The target is a 2Fe-2S ferredoxin-type domain-containing protein from Pentapetalae.

Target sequence: VHRYLCTTATDSCNDKNEVEQTVSVTFVETDGTQKHAKVPVGTSMLEAALSNDIELEGACEGSCACSTCHLIVMDVDYYNKLLDPTDEENDMLDLAFGLTETSRLGCQIEAKPEIDGIRLALPGAT

Starting minibinder: SPVEARRARLMPKVVEAVKQLLAQGKEETAYRIDRQMLFKLYGEDMSEEEFDRFVRETFREIVREFEEERRRQQ

Structure prediction before any mutation:
Amino acid sequence: VHRYLCTTATDSCNDKNEVEQTVSVTFVETDGTQKHAKVPVGTSMLEAALSNDIELEGACEGSCACSTCHLIVMDVDYYNKLLDPTDEENDMLDLAFGLTETSRLGCQIEAKPEIDGIRLALPGAT
Amino acid sequence: SPVEARRARLMPKVVEAVKQLLAQGKEETAYRIDRQMLFKLYGEDMSEEEFDRFVRETFREIVREFEEERRRQQ
């Protein structure tokens, strides 16, 4: 039965109805430049930034090991949609320069539909 | 004290972050990030001159440890 689904394996593979949901994200770099990205759901903002040539000094290669992926969520409403930071994230944020009330680590923000349109500033952006 | 406890908890994280940058060949960035993190932990307890010296000494020590570790692995 599984060998002879209602469509051939190629037809199933060619069907692009599998949705890769993306989230629109705007990064504001330190010089004020805005870069727009379409980020697949489940992708961290650190990963998204690196994939889009955003100048994070991030050395967190997939872990929350440092504060170098510090991002500022520009809109409080979007900040409030994020899961609360863990104690580990708060410790690493304590090491970050330029903290604000809406600061998060980029490795801890995952793209999800609820934050479509989120705007993230790099520390020092004007 | 709460201050010393915070330093003891966070210093290993500082060292690890700096070593990760060194492993990427980003020594200048590693120094700058080391300085930023150390400022958050020690900057209020030192004059600017004392802090600058502390950062240089600490960074040199981290680099020495990193190089020794890499030599032993190679």
């Amino acid at each position: 039965v599984h060998r002879y689904l209602c469509t051939t394996a190629t037809d199933s593979c060619n069907d692009k109805n599998e949705v890769e949901q993306t989230v629109s994200v705007t990064f504001v770099e330190t010089d004020g430049t805005q870069k727009h990205a379409k980020v697949p759901v489940g992708t961290s903002m650190l990963e998204a930034a690196l994939s889009n040539d955003i100048e994070l000094e991030g050395a967190c290669e997939g872990s929350c090991a440092c504060s170098t992926c510090h991002l500022i969520v520009m809109d409080v409403d979007y900040y409030n949609k994020l899961l609360d930071p863990t104690d580990e994230e708060n410790d690493m944020l304590d090491l970050a320069f330029g903290l604000t009330e809406t600061s998060r680590l980029g490795c801890q923000i995952e793209a999800k539909p609820e934050i479509d349109g989120i705007r993230l500033a790099l520390p020092g952006a004007t | 004290s709460p201050v010393e406890a915070r330093r003891a908890r966070l210093m290993p994280k500082v060292v690890e972050a700096v070593k990760q940058l060194l492993a990427q060949g980003k020594e200048e960035t590693a120094y700058r990030i080391d300085r930023q993190m150390l400022f958050k932990l020690y900057g209020e307890d030192m004059s600017e001159e004392e802090f600058d010296r502390f950062v240089r000494e600490t960074f040199r020590e981290i680099v020495r440890e990193f190089e020794e570790e890499r030599r032993r692995q190679q």

Every structure here is predicted, and every effect reflects a computed assessment of the interface rather than a measurement.

Lys13Glu + Ile33Leu + Leu41Met ranks far worse than the starting design. Originally, Lys13 on the binder's first helix rests against target Met92, while Ile33 and Leu41 on its second helix meet target Thr68 and Leu95, respectively. The variant cannot be placed reliably, so its contacts are unknown. A glutamate near the target's acidic Glu88 and Asp91 may be repelled, but any of the three changes could be responsible.

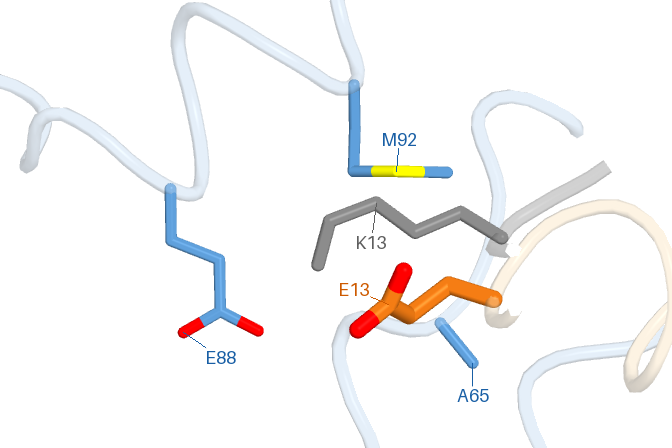
Lys13Glu, laid onto the starting pose near target Ala65, Glu88 and Met92, with the old side chain gray, the new one orange and target residues blue. In every panel, a dashed line is a polar contact in that particular model; the text goes by what most predictions agree on, which may be fewer bonds.

Lys13Phe alone also comes out far behind the starting design in the prediction. On paper, phenylalanine is a reasonable partner for target Met92, which the lysine touches, yet no dependable binding mode emerges. The rigid ring may be too bulky for a spot that tolerates a flexible chain. The starting sequence remains the working design.

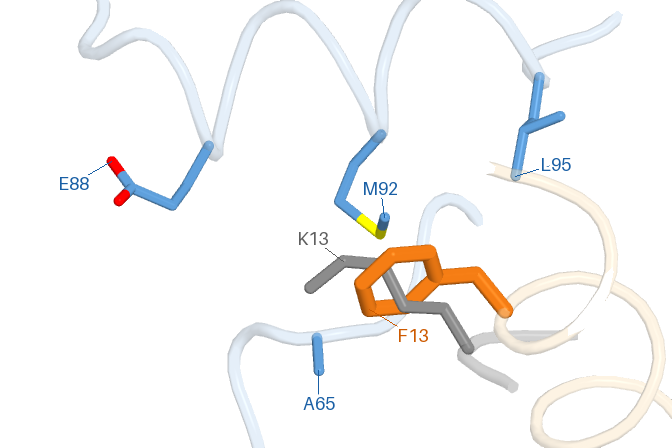
Lys13Phe, with target Ala65, Glu88, Met92 and Leu95.

With Glu16Arg + Ala17Ser, predicted affinity is higher. On the binder's first helix, Glu16 has no lasting partner and Ala17 only grazes target Ala65 and Cys66. The new arginine forms a salt bridge with target Glu88, and the serine hydrogen-bonds to the backbone of target Ala65. Binder Lys13 also trades its contact with target Met92 for a salt bridge to Asp91. Both changes make chemical sense, one complementing an acidic surface and the other adding a hydroxyl with little bulk, though their shares of the gain cannot be separated. This becomes the working design.

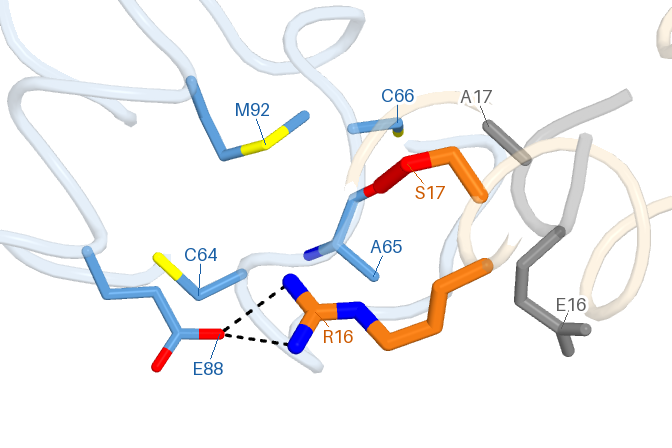
Glu16Arg + Ala17Ser, with target Cys64, Ala65, Cys66, Glu88 and Met92.

Leu10Lys + Gln20Leu + Thr29Ile underperforms the working design in silico by a wide margin. Binder Leu10 lies across Asp91, Asp94 and Leu95 of the target helix, and lysine looks attractive there, forming salt bridges to both aspartates and a hydrogen bond to the Asp91 backbone. However, binder Arg6 loses its own bridge to target Asp94. Binder position 20 swaps a hydrogen bond to target Ser63 for contact with Cys60, and the new Ile29 brings a nonpolar group against the target's charged Glu57. These contacts do not clearly explain so large a drop.

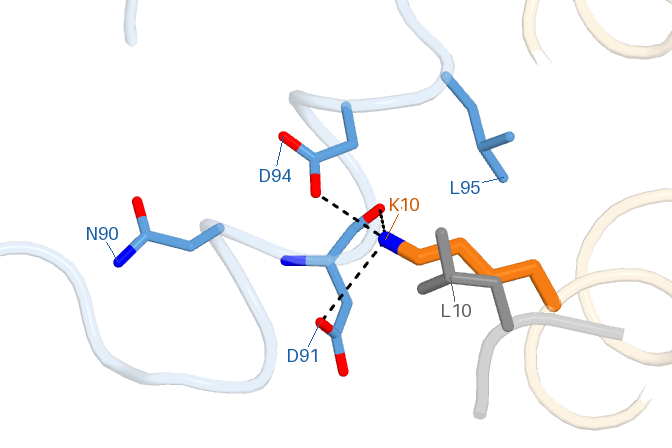
Leu10Lys, with target Asn90, Asp91, Asp94 and Leu95.

Ser17Met gives a poorer predicted binder. The methionine reaches target Cys66 and Met92, but gives up the serine's hydrogen bond to the backbone of target Ala65. Nonpolar contact apparently does not compensate, whether because that bond matters or because a long side chain crowds the target loop.

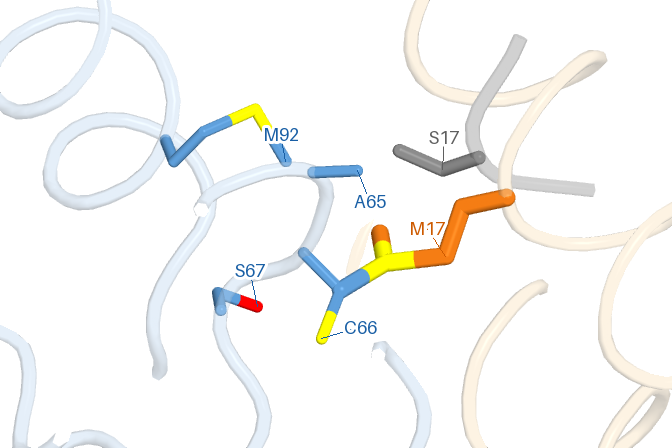
Ser17Met, with target Ala65, Cys66, Ser67 and Met92.

Leu10Glu ranks worse than the working design. The leucine's packing against the target helix is replaced by a carboxylate close to target Asp94, where repulsion is likely. The surrounding charges rearrange: binder Arg6 and Arg9 lose their bridges to target Asp94 and Asp91, and binder Lys13 and Arg16 take up those partners. An added acid seems a poor match for this already acidic helix.

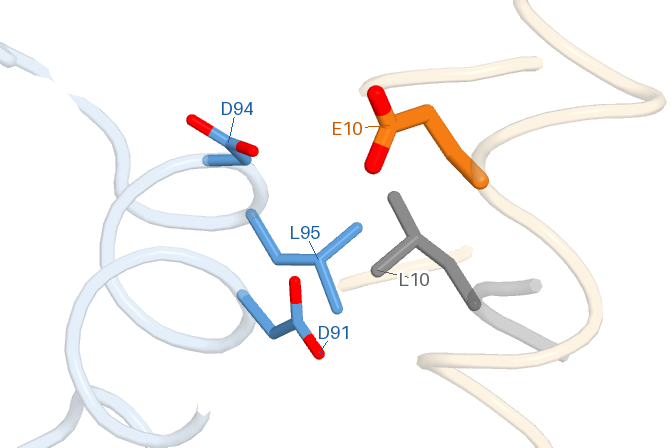
Leu10Glu, with target Asp91, Asp94 and Leu95.

Arg32Tyr lowers predicted affinity. From the binder's second helix, the arginine forms a salt bridge with Glu57 in a target loop, whereas the tyrosine finds no stable partner. As the only change, it offers fairly direct evidence that the prediction values this charge pair.

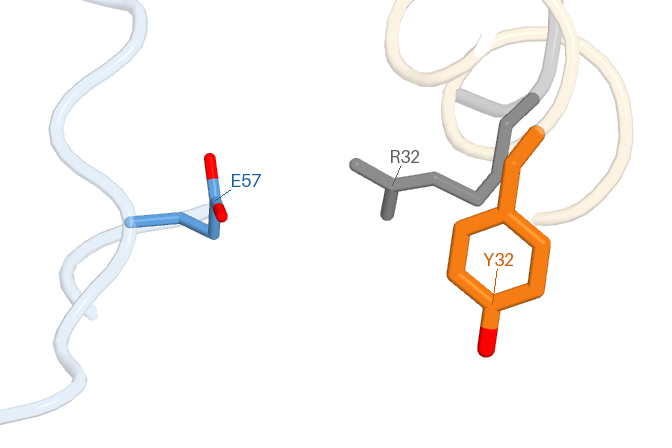
Arg32Tyr, with target Glu57.

Lys13Tyr + Thr29Phe + Arg32Asn falls far behind in the prediction. The tyrosine lies against target Glu88, Asp91 and Met92, and the phenylalanine reaches target Thr68. Meanwhile, the salt bridges from binder Lys13 to target Asp91, binder Arg32 to target Glu57 and binder Arg6 to target Asp94 all disappear. An aromatic ring at binder position 13 and removal of Arg32 have each been unfavorable alone, so both probably contribute.

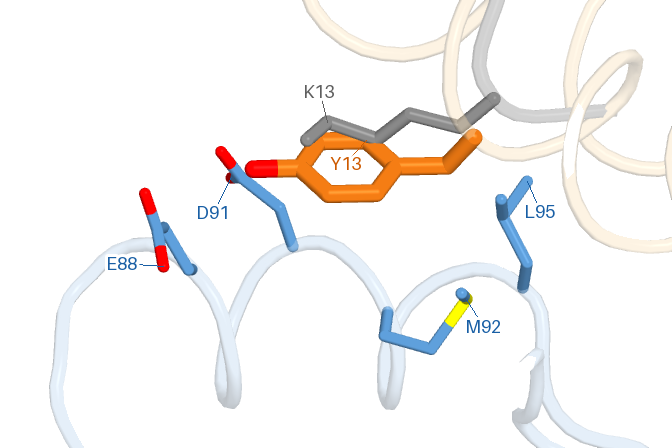
Lys13Tyr, with target Glu88, Asp91, Met92 and Leu95.

Arg9Asn underperforms in silico. This position on the binder's first helix still reaches target Asp91, but through a neutral hydrogen bond in place of a salt bridge. The aspartate seems better served by a long, positively charged partner, and the working design keeps its arginine.

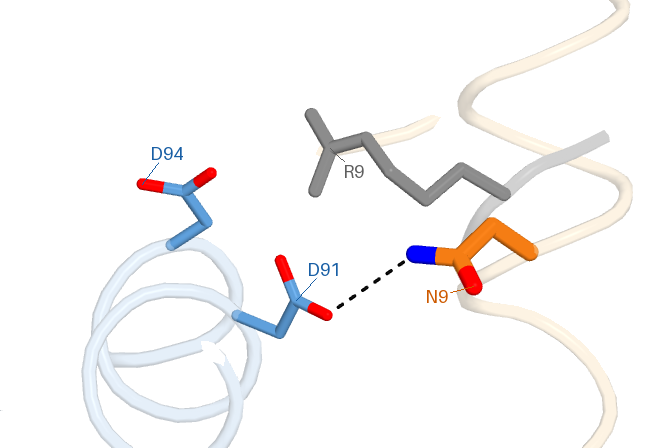
Arg9Asn, with target Asp91 and Asp94.

Arg6Tyr + Gln20Val + Phe59Tyr comes out ahead in the prediction and becomes the working design. Binder Tyr6 only brushes target Asp94, but binder Arg9 takes over the salt bridge to that residue. The valine gives up the glutamine's hydrogen bond to target Ser63 and settles against target Ala65, a pairing of small nonpolar groups. Binder Gln24 gains a hydrogen bond to the backbone of target Cys60, and binder Lys13 regains contact with target Met92. Position 59, on the binder's third helix, has no persistent target contact before or after. A closer fit along the target loop is a plausible explanation, but no single change can be credited.

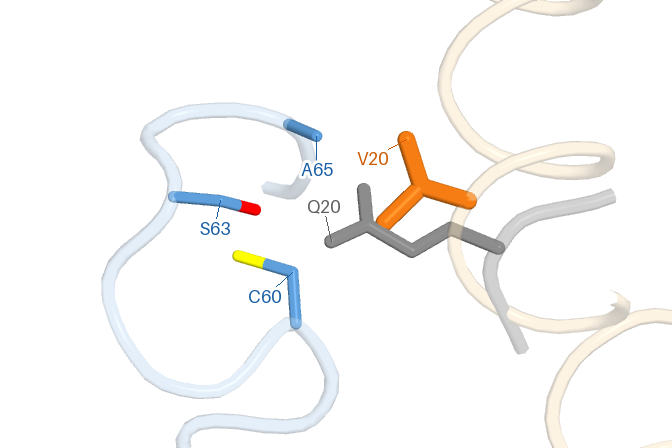
Gln20Val, with target Cys60, Ser63 and Ala65.

Lys13Thr is a better predicted binder than that working design and is carried forward. The lysine's salt bridges to target Glu88 and Asp91 are lost, while the threonine stays against Asp91 and Met92 and also touches target Leu95. Positive charge is evidently dispensable here, perhaps because binder Arg9 and Arg16 already pair with those acids. Together with the poor showing of aromatic rings, this suggests that a compact side chain sits more comfortably against the target helix.

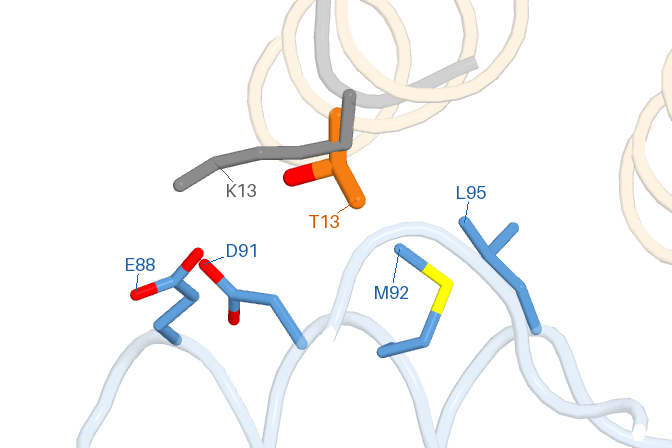
Lys13Thr, with target Glu88, Asp91, Met92 and Leu95.

For Ser17Ala + Gln24Gly + Phe39Met, predicted affinity is lower. Each change removes something. The alanine still touches target Ala65 but lacks the hydroxyl that bonds to its backbone, the glycine loses the glutamine's packing and hydrogen bond with target Cys60, and the methionine does not maintain the phenylalanine's contact with target Phe97. Glycine may also loosen the end of the binder's first helix. Which loss matters most is unresolved.

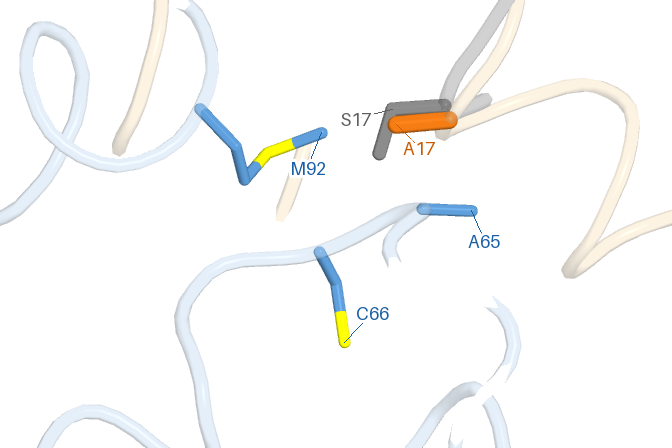
Ser17Ala, with target Ala65, Cys66 and Met92.

Val20Ile + Arg32Asn + Gln36Tyr ranks far worse. The isoleucine meets target Ala65 as the valine does, and the tyrosine makes fuller contact with target Phe97 than the glutamine. However, the salt bridge to target Glu57 is gone. The hold on the adjoining loop changes too: binder Gln24 and Lys26 lose their hydrogen bonds to the backbone of target Cys60 and Ala59, and binder Thr29 and Ile33 replace Leu21 against target Ala59. The lost polar interactions probably outweigh the added packing.

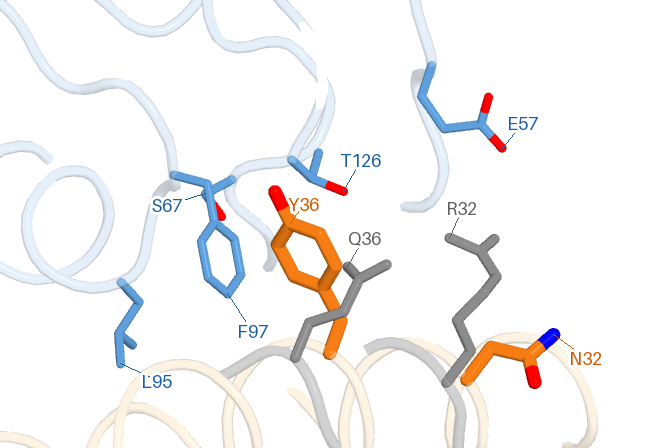
Arg32Asn + Gln36Tyr, with target Glu57, Ser67, Leu95 and Phe97.

Gln36Phe + Lys40Arg comes out behind the working design in the prediction. Both positions are on the binder's second helix. Where the glutamine only skims target Phe97, the phenylalanine lies against it and Ala96. The arginine preserves the lysine's contact with target Leu95 and its hydrogen bond to the Ala96 backbone, but no longer touches Phe97. The new ring may simply displace a contact that the lysine makes well, although neither change is tested alone.

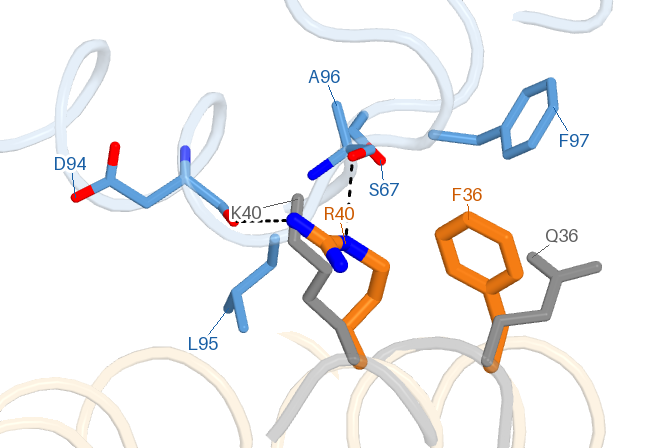
Gln36Phe + Lys40Arg, with target Asp94, Leu95, Ala96 and Phe97.

Gln24Phe + Thr29Asn + Phe39Trp makes a much poorer predicted binder. The new phenylalanine rests on target Cys60 and Glu61 but cannot supply the glutamine's hydrogen bond to the Cys60 backbone. The other changes alter contacts little: the asparagine remains at the fringe of target Glu57 and Ala59, and the tryptophan still meets target Phe97. The missing hydrogen bond is the most visible suspect, though the bulk of either ring could matter.

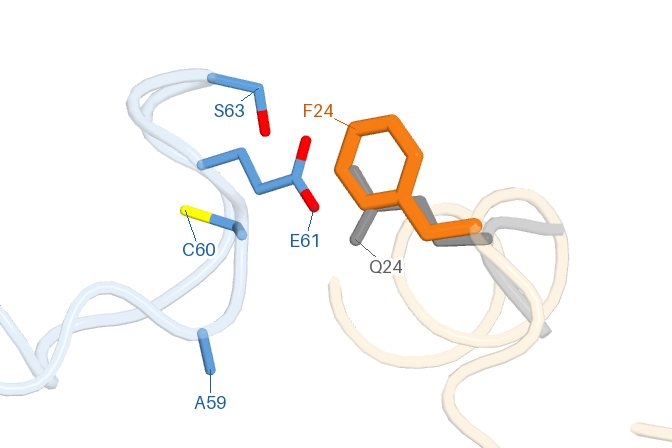
Gln24Phe, with target Ala59, Cys60, Glu61 and Ser63.

Thr13Ser ranks about level with the working design, which keeps threonine. The serine replaces packing against target Asp91, Met92 and Leu95 with a hydrogen bond to Asp91. Either these interactions roughly balance, or small size matters more at this position than any particular contact.

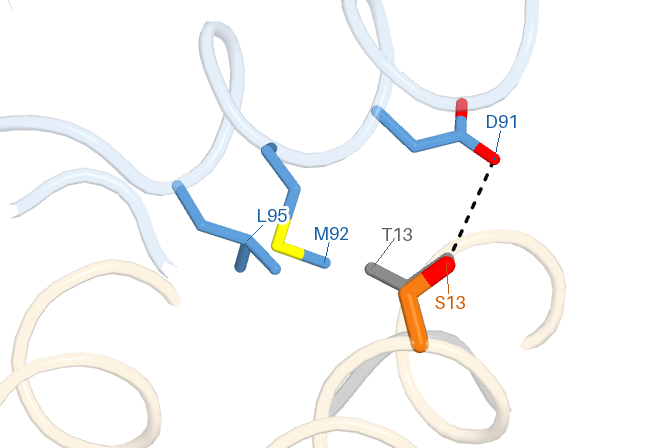
Thr13Ser, with target Asp91, Met92 and Leu95.

With Val14Met + Gln24Phe + Phe39Tyr, predicted affinity is much lower. Binder Val14 sits against target Leu95, which the longer methionine hardly contacts. Phenylalanine at binder position 24 again forfeits the hydrogen bond to target Cys60. The tyrosine does not hold the contact with target Phe97, and binder Lys40 loses touch with that ring too. Several parts of the interface are disturbed together, which may explain the size of the drop.

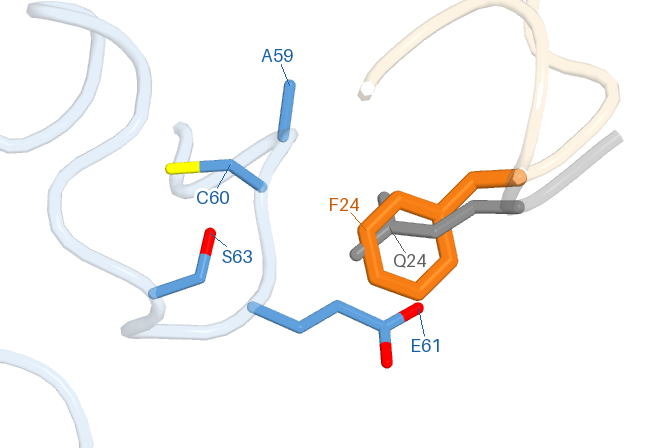
Gln24Phe, shown beside target Ala59, Cys60, Glu61 and Ser63.

The best design overall carries Arg6Tyr + Lys13Thr + Glu16Arg + Ala17Ser + Gln20Val + Phe59Tyr. It ranks far better than the starting design, and its interface is predicted with confidence.

Final sequence: SPVEAYRARLMPTVVRSVKVLLAQGKEETAYRIDRQMLFKLYGEDMSEEEFDRFVRETYREIVREFEEERRRQQ

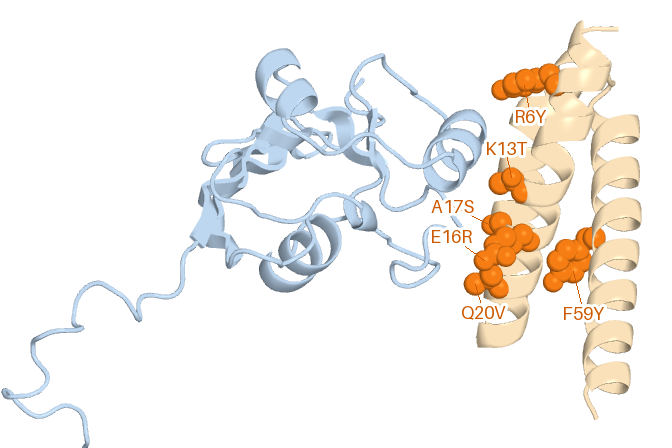
The whole final complex, with the target pale blue, the binder pale orange and the side chains that differ from the start as orange spheres.

The predictions favor a binder that meets this target's acids with well-placed positive charges: binder Arg9 for target Asp91 and Asp94, binder Arg16 for target Glu88, and binder Arg32 for target Glu57. Single changes support Arg9 and Arg32 most directly. They also favor nonpolar cover for target Leu95, supplied by binder Leu10, Val14, Met37 and Leu41, with binder Phe39 and Lys40 against target Phe97. Binder position 13 does best with a small threonine or serine, and position 20 accommodates a compact valine. Along the target loop, the preferred design uses polar side chains to reach the backbone, with binder Ser17, Gln24 and Lys26 bonding to target Ala65, Cys60 and Ala59, respectively.

The predictions disfavor an acid at binder position 10, an aromatic ring at 13, a long methionine at 17, and loss of the arginine at 9 or 32. Lysine at 10 and aromatic rings at 24 or 36 also appear only in poorer designs, though always alongside other changes. Across these designs, added bulk generally fails to make up for a lost salt bridge or a lost hydrogen bond to the target's backbone.